# Designing a minibinder for a tRNA methyltransferase

The target is tRNA (guanosine(18)-2'-O)-methyltransferase from Propionibacteriales, or possibly one domain of it.

Target sequence: MLVCAQIRDPGNLGAVVRVADAFGAQAVVCTRGSVEWTNPKVVRASVGSVFHLPIVTGVGLDEVTGALRNAGVQVLAADGGGADLQDYAARGLLTRPTAWVMGNEAWGLPVEDAALADAVVGVPIWGRAESLNLATAAAVCLWSTASAQRSAG

Starting binder: MSPKELLKEFKKKSKKNKKPEKKLDKLFKEGSGEEYEKLLKELKKMNKAFSLEELAAAVALEN

Modelled complex:
């Protein structure tokens, strides 16, 4: 599952929905205050993926993270300041049911929102780039989870 | 309906609409806003059928 906290750019949301579809996420959740997925720019940028998986809206981040943790799903917040994703994968920590929380494109994920997750995990950047595009970060995170789970079977 | 069955039904219905980008492009280009709006309204209705608890349970059961 992918949780989008306060994603406001239609192009970014559409690209994230496509990435979620491509890597087999069960659903996308958009927290209250995110751009509407029915925005024509979102639908177009998703390249049809809005029709392939459930998109749930109008909920609080605390509500969705609470429901996930109560069901025994690991909740990981994606942030560059978090634990190394490569290390997480190598330690076998991505083989269990997992949901990723992505923050806003400009300000990321506030500390109080990150605290709702079980851990904060980041995609390592080994070059000189300051950050990854939101959909690119989501792709790496979702692929790492899907890859770990498929290798464990 | 169980969460796993609900997700499976959604995937089946989305396969029926396997060419949604071509359908959307055609609707935008030909000015068929009513058909586009009807499709989106149906999809919004399907999305509202999912509870957070049901989706969380489905994620917990699938790897």
């Amino acid at each position: 599952m992918l949780v989008c906290a306060q994603i406001r750019d239609p192009g970014n949301l559409g690209a994230v929905v496509r990435v979620a579809d491509a890597f087999g996420a069960q659903a996308v959740v958009c927290t209250r205050g995110s751009v509407e997925w029915t925005n024509p720019k979102v639908v177009r940028a998703s390249v049809g993926s809005v029709f392939h998986l459930p998109i749930v809206t109008g909920v609080g981040l605390d509500e969705v993270t609470g429901a996930l943790r109560n069901a025994g799903v690991q909740v990981l917040a994606a942030d560059g300041g978090g634990a190394d994703l490569q290390d997480y994968a190598a330690r076998g920590l991505l083989t269990r049911p997992t949901a990723w929380v992505m923050g806003n494109e400009a300000w990321g994920l506030p500390v109080e929102d990150a605290a709702l997750a079980d851990a904060v995990v980041g995609v390592p950047i080994w070059g000189r780039a300051e950050s990854l595009n939101l959909a690119t970060a989501a792709a790496v995170c979702l692929w790492s989870t899907a890859s770990a789970q498929r290798s464990a079977g | 309906m169980s969460p796993k069955e609900l997700l499976k039904e959604f995937k089946k219905k989305s396969k029926k609409n396997k060419k949604p980008e071509k359908k959307l492009d055609k609707l935008f280009k030909e000015g068929s806003g009513e058909e586009y709006e009807k499709l989106l309204k149906e999809l919004k209705k399907m999305n509202k059928a999912f509870s957070l608890e049901e989706l969380a349970a489905a994620v917990a059961l699938e790897n």

All structures and binding outcomes here are computed predictions, and none has been measured.

Candidate 1. Three binder substitutions, Phe28 to Asp, Val59 to Thr and Glu62 to His, rank about level with the starting design, which remains the incumbent, or best so far. Position 28 gives up the target's Pro40 and Arg44. Thr59 keeps target Met1 and Val73 but loses Gln26, to which His62 now hydrogen-bonds. Gains and losses may cancel.

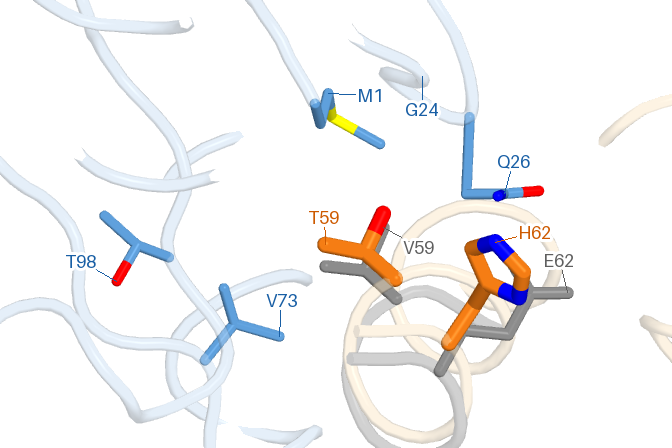
Val59 to Thr and Glu62 to His near target Met1, Gln26 and Val73, with old side chains gray, new ones orange and target residues blue. Each close-up shows one of several predicted models, with close polar atoms joined by dashes; the discussion ignores those that don't recur across predictions.

Candidate 2. Lys18 to Arg with Ala60 to Val ranks far higher and becomes the incumbent. Neither side chain at 18 holds a steady contact. In the binder's third helix, Val60 meets target Ala71 as alanine did, while binder Phe10 and Ala58 gain target Gln26. Valine's extra nonpolar surface may help, but the credit belongs to the pair.

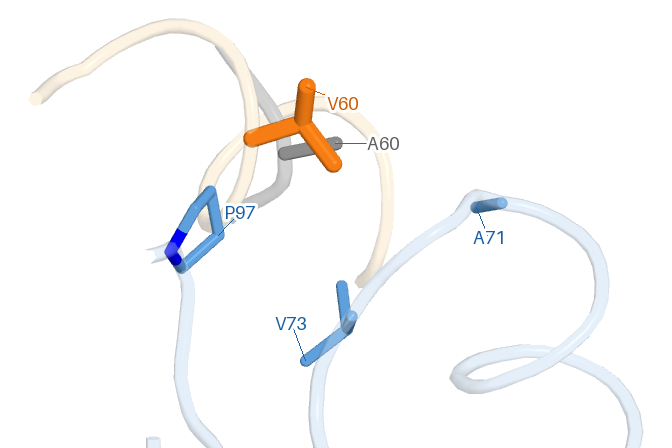
Ala60 to Val beside target Ala71, Val73 and Pro97.

Candidate 3. With Glu21 to Ile, Leu43 to Tyr and Ala56 to Lys, the design ranks far lower. No reliable complex is predicted. In the incumbent, these positions touch the target's Phe51 and His52, Trp37 and Phe51, and Leu68, respectively. A long, charged lysine plausibly fits poorly against Leu68, though any of the three could be responsible.

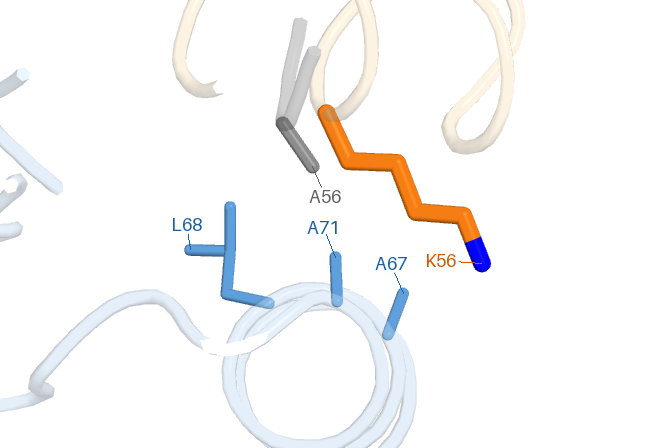
Ala56 to Lys with target Ala67, Leu68 and Ala71.

Candidate 4. Ser14 to Thr, Leu24 to Arg and Leu40 to Ala together rank lower. Position 14 still only grazes target Pro54, and Arg24 still rests on target Phe51. Ala40 keeps target Thr38 but no longer reaches Trp37, and binder Glu21 leaves target Phe51 and His52. Reduced cover of these aromatic rings may explain the drop.

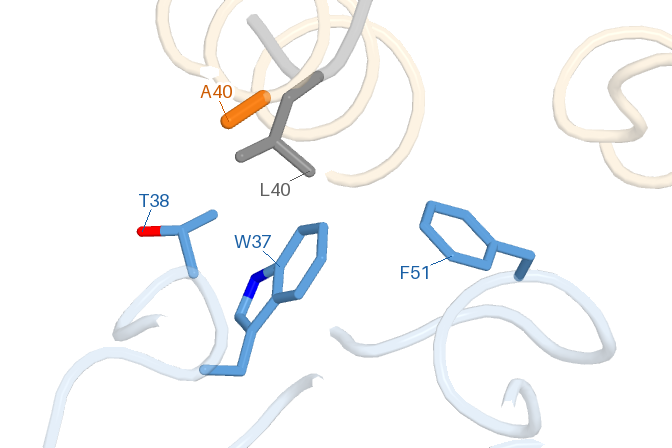
Leu40 to Ala near target Trp37, Thr38 and Phe51.

Candidate 5. Leu24 to Ile, alone in the first helix, ranks lower. Both isomers contact target Phe51, but binder Leu40 trades target Trp37 for Phe51. Isoleucine branches closer to the backbone, and that change of shape may disturb the neighbouring packing.

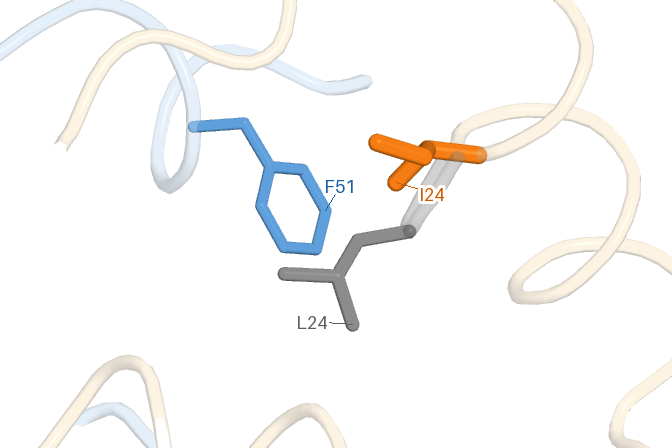
Leu24 to Ile next to target Phe51.

Candidate 6. The design ranks far lower when Leu40 to Asn is made in the second helix. Asparagine hydrogen-bonds to the backbone of target Thr38 but loses Trp37, and binder Leu55 loses target Ala27. The new bond apparently cannot repay the loss of nonpolar contact with the tryptophan.

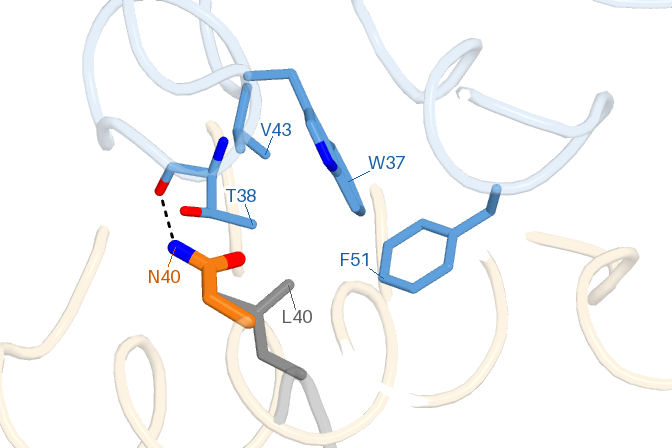
Leu40 to Asn among target Trp37, Thr38, Val43 and Phe51.

Candidate 7. Leu24 to Tyr ranks lower. The ring lies against target Phe51, yet binder Leu40 again parts from target Trp37. Since isoleucine has the same side effect, leucine at 24 may matter for how it lets the neighbouring helix sit.

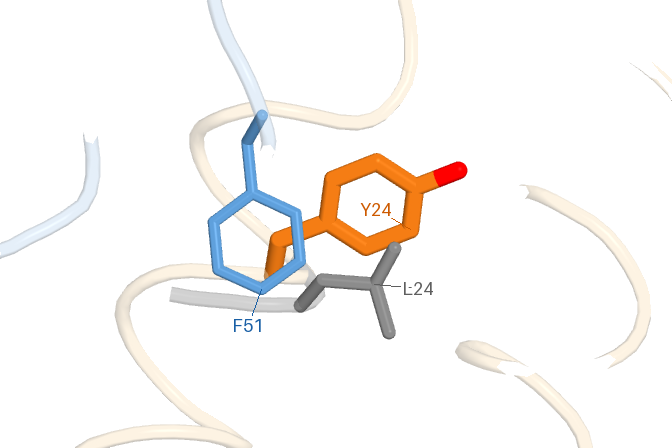
Leu24 to Tyr next to target Phe51.

Candidate 8. Pairing Tyr36 to Leu with Leu40 to Asn ranks far lower. Leu36 loses the tyrosine's contact with target Phe51, and both Asn40 and binder Lys44 are off target Trp37. Asn40 already causes a large drop alone, so the cost of Leu36 is unclear.

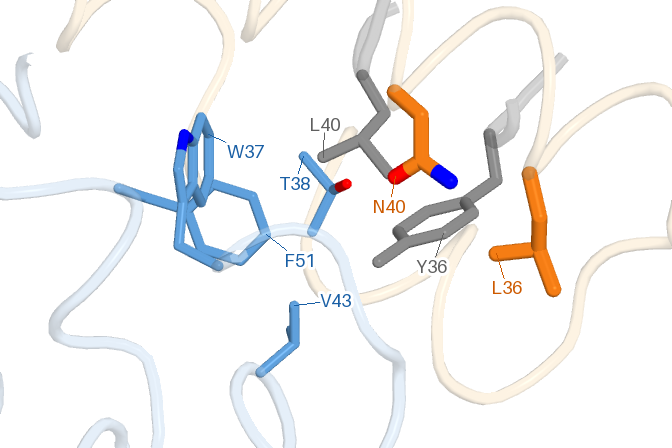
Leu40 to Asn and Tyr36 to Leu near target Trp37, Thr38, Val43 and Phe51.

Candidate 9. Asp25 to Asn plus Ala56 to Gln ranks far lower, with no dependable binding arrangement. Asp25 only brushes target Gly48 and Phe51 in the incumbent, whereas Ala56 sits against target Leu68. As in candidate 3, a long polar side chain at 56 is suspect, but neither candidate isolates it.

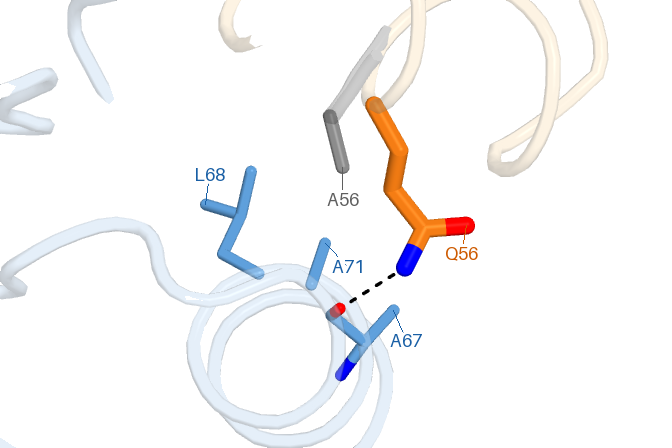
Ala56 to Gln with target Ala67, Leu68 and Ala71.

Candidate 10. Arg18 to Glu and Leu40 to Phe put the design far lower in the ranking. Phe40 keeps target Trp37 and Thr38 and adds Val43 and Phe51, while position 18 still has no steady partner. The contacts do not explain the fall, which could come from the ring's bulk or the reversed charge. A wider contact area need not rank higher.

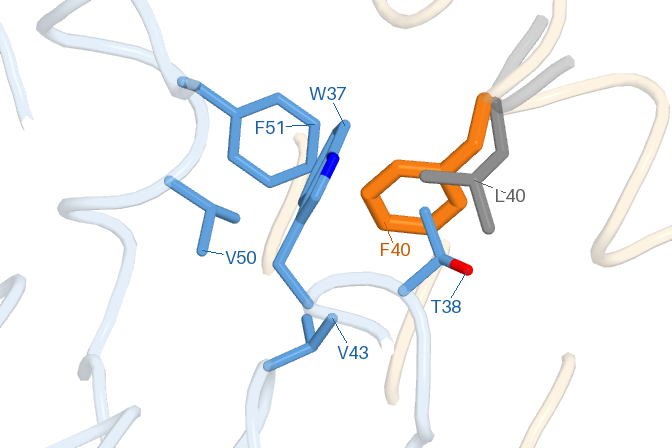
Leu40 to Phe among target Trp37, Thr38, Val43 and Phe51.

Candidate 11. Ala58 to Pro ranks far lower, and the binder can no longer be placed with confidence. Ala58 lies in the third helix against target Gln26. Proline lacks the amide hydrogen needed for helical hydrogen bonding, so it probably distorts this segment.

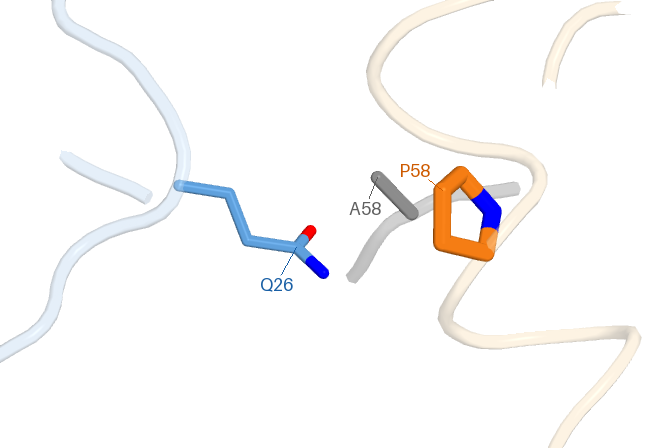
Ala58 to Pro beside target Gln26.

Candidate 12. Leu55 to Val ranks higher and is carried forward. The shorter side chain keeps Met1 and Ala27 on the target's strands and gives up target Val56. It may let the third helix settle more comfortably, although the contacts alone do not explain the gain.

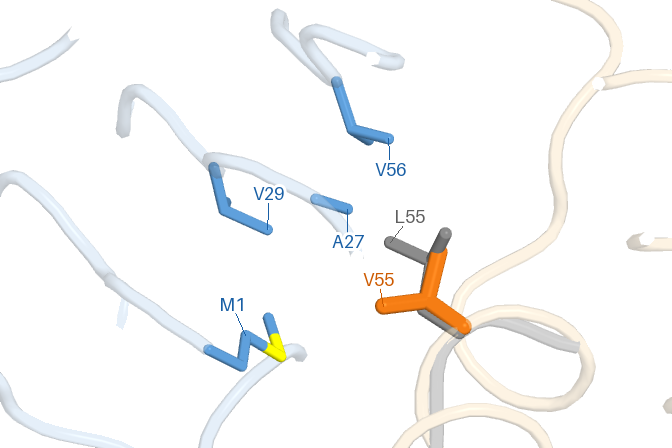
Leu55 to Val facing target Met1, Ala27, Val29 and Val56.

Candidate 13. On the new incumbent, Glu21 to Asn ranks far lower. Glutamate rests on target His52, but asparagine finds no steady partner. The first helix appears to shift, with binder Arg18 reaching target His52 and Leu53, and binder Phe28 moving from target Pro40 to Phe51. Glutamate's length or charge may help keep that helix in place.

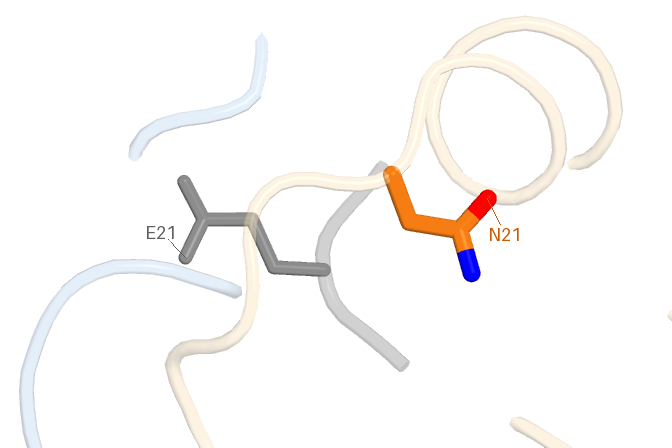
Glu21 to Asn, with the old binder laid onto the new pose and no target residue close enough to draw.

Candidate 14. Ser14 to Ala combined with Glu21 to Arg ranks lower. Ala14 loses a faint touch on target Pro54, while Arg21 hydrogen-bonds to the backbone of target Phe51 and His52. Binder Phe28 again leaves target Pro40 for Phe51, so the added bonds may come at the price of a displaced helix.

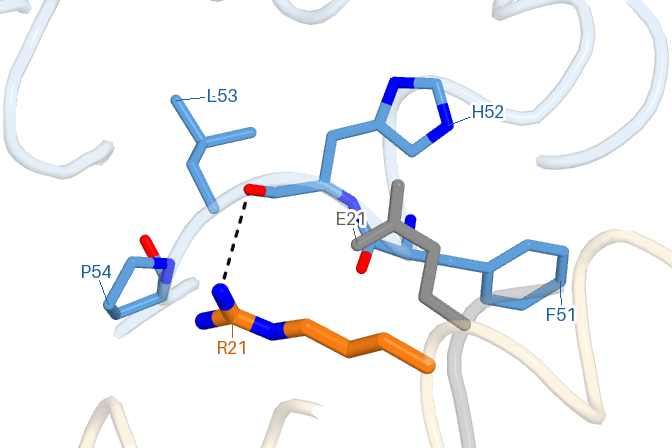
Glu21 to Arg near target Phe51, His52, Leu53 and Pro54.

Candidate 15. Asn63 to Asp leaves the ranking essentially unchanged, and the incumbent stays. The binder's last residue loses its contacts with target Pro97 and Gln149, including a hydrogen bond to the glutamine. These terminal contacts seem to contribute little.

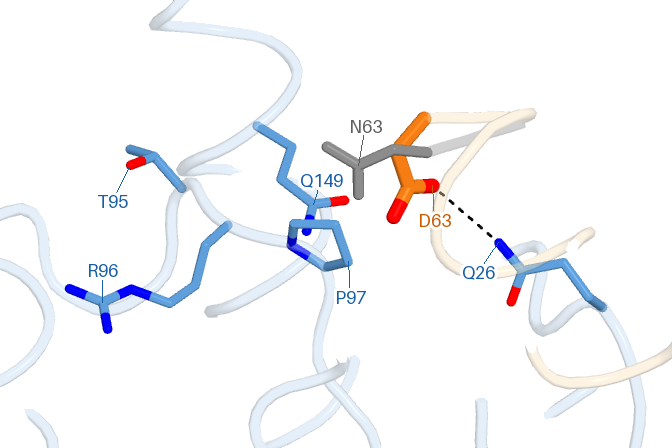
Asn63 to Asp near target Gln26, Pro97 and Gln149.

Candidate 16. Ser14 to Ala, Glu21 to Arg and Glu62 to Asp rank far lower. Arg21 still bonds to the backbone of target His52, and binder Phe28 is again off target Pro40. Only Asp62 separates this from candidate 14, so it appears to deepen the loss. Both acids at 62 merely skim target Gln26, but binder Asn63 loses target Gln149, and aspartate's weaker helix preference may loosen the chain's end.

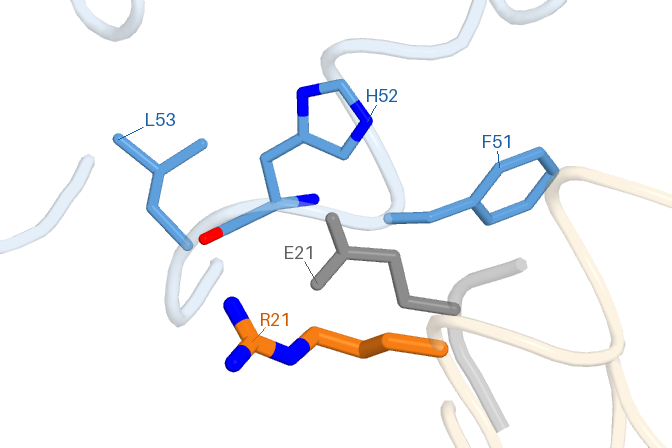
Glu21 to Arg near target Phe51, His52 and Leu53.

Candidate 17. Lys8 to Gln, Leu43 to Val and Val60 to Ile rank higher, giving a new incumbent. Position 8 has no steady contact either way. Binder Val43 keeps target Trp37 but releases Phe51, and binder Arg18 gains target His52. Ile60 extends beyond target Ala71 to Gly72, Val73 and Pro97. Covering this nonpolar patch is a plausible benefit, though the substitutions are not separated.

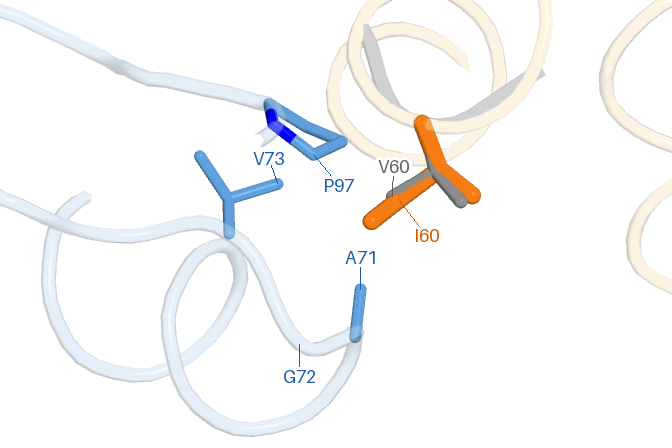
Val60 to Ile with target Ala71, Gly72, Val73 and Pro97.

Candidate 18. Leu6 to Ile, Ile60 to Val and Glu62 to Asp send the design far lower in rank. Position 6 stays off the interface, Asp62 hardly reaches target Gln26, and Val60 retreats to target Ala71 alone. This fits a benefit from Ile60, but Asp62 is already implicated and may share the blame.

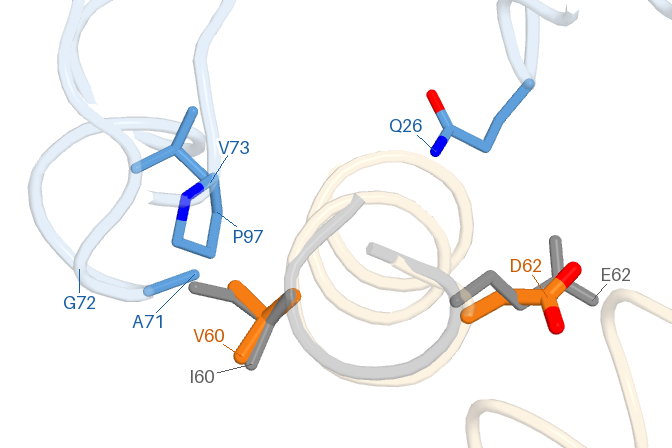
Ile60 to Val and Glu62 to Asp near target Gln26, Ala71, Val73 and Pro97.

Candidate 19. With Lys13 to Tyr, Glu21 to Arg and Phe28 to Tyr, the design ranks far lower. Position 13 makes no steady contact before or after. Arg21 keeps target Phe51 and bonds to the Leu53 backbone but loses His52. Tyr28 leaves target Pro40 and Arg44 for Phe51, echoing the shift seen whenever position 21 changes in a well-placed complex.

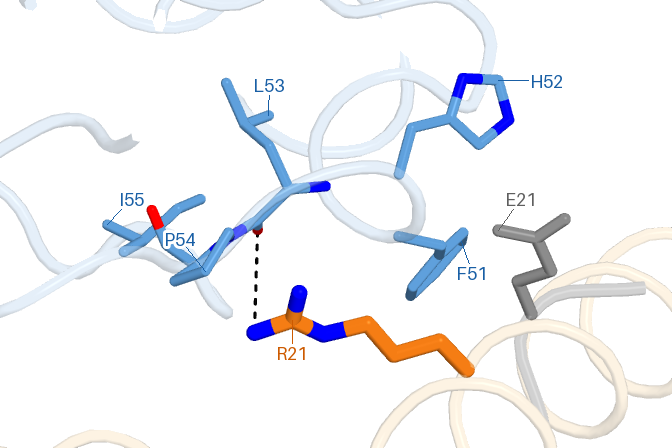
Glu21 to Arg near target Phe51, His52, Leu53, Pro54 and Ile55.

The best design overall is candidate 17, which ranks far higher than the start and has a confidently predicted interface. It carries Gln8, Arg18, Val43, Val55 and Ile60.

Final binder: MSPKELLQEFKKKSKKNRKPEKKLDKLFKEGSGEEYEKLLKEVKKMNKAFSLEEVAAAVILEN

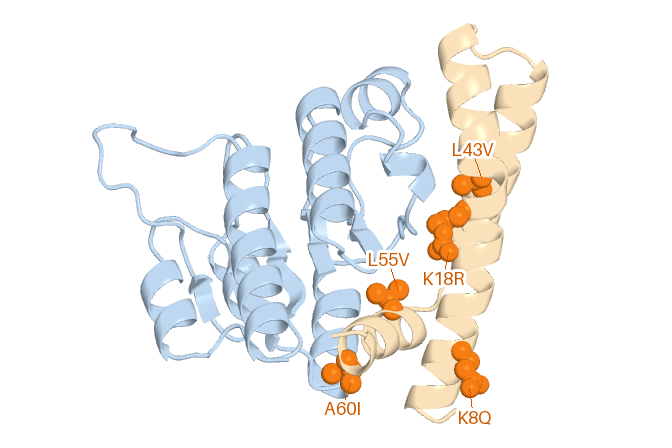
The final complex, with the target pale blue, the binder pale orange and side chains that differ from the start as orange spheres.

The predictions favor a binder that covers two largely nonpolar regions. Around the target's Trp37 and Phe51, they favor leucine at binder positions 24 and 40, supported by Tyr36, Val43 and Lys44, which also forms a salt bridge with target Glu36. Binder Glu21 is preferred beside target His52, with binder Phe28 on target Pro40. Between the regions, binder Phe10 and Phe50 rest on target Pro54, and binder Asn47 bonds to the backbone of target Ile55.

Along the third helix, the predictions favor closely fitted aliphatic side chains: Val55 against target Met1 and Ala27, Ala56 against target Leu68, and Ile60 across target Ala71, Val73 and Pro97. They disfavor isoleucine or tyrosine at binder position 24, asparagine at 21 or 40, proline at 58 and aspartate at 62. Arginine at 21 and long polar side chains at 56 also look unfavorable, though they are only tested in combination. Extra hydrogen bonds do not appear to make up for disturbed nonpolar packing.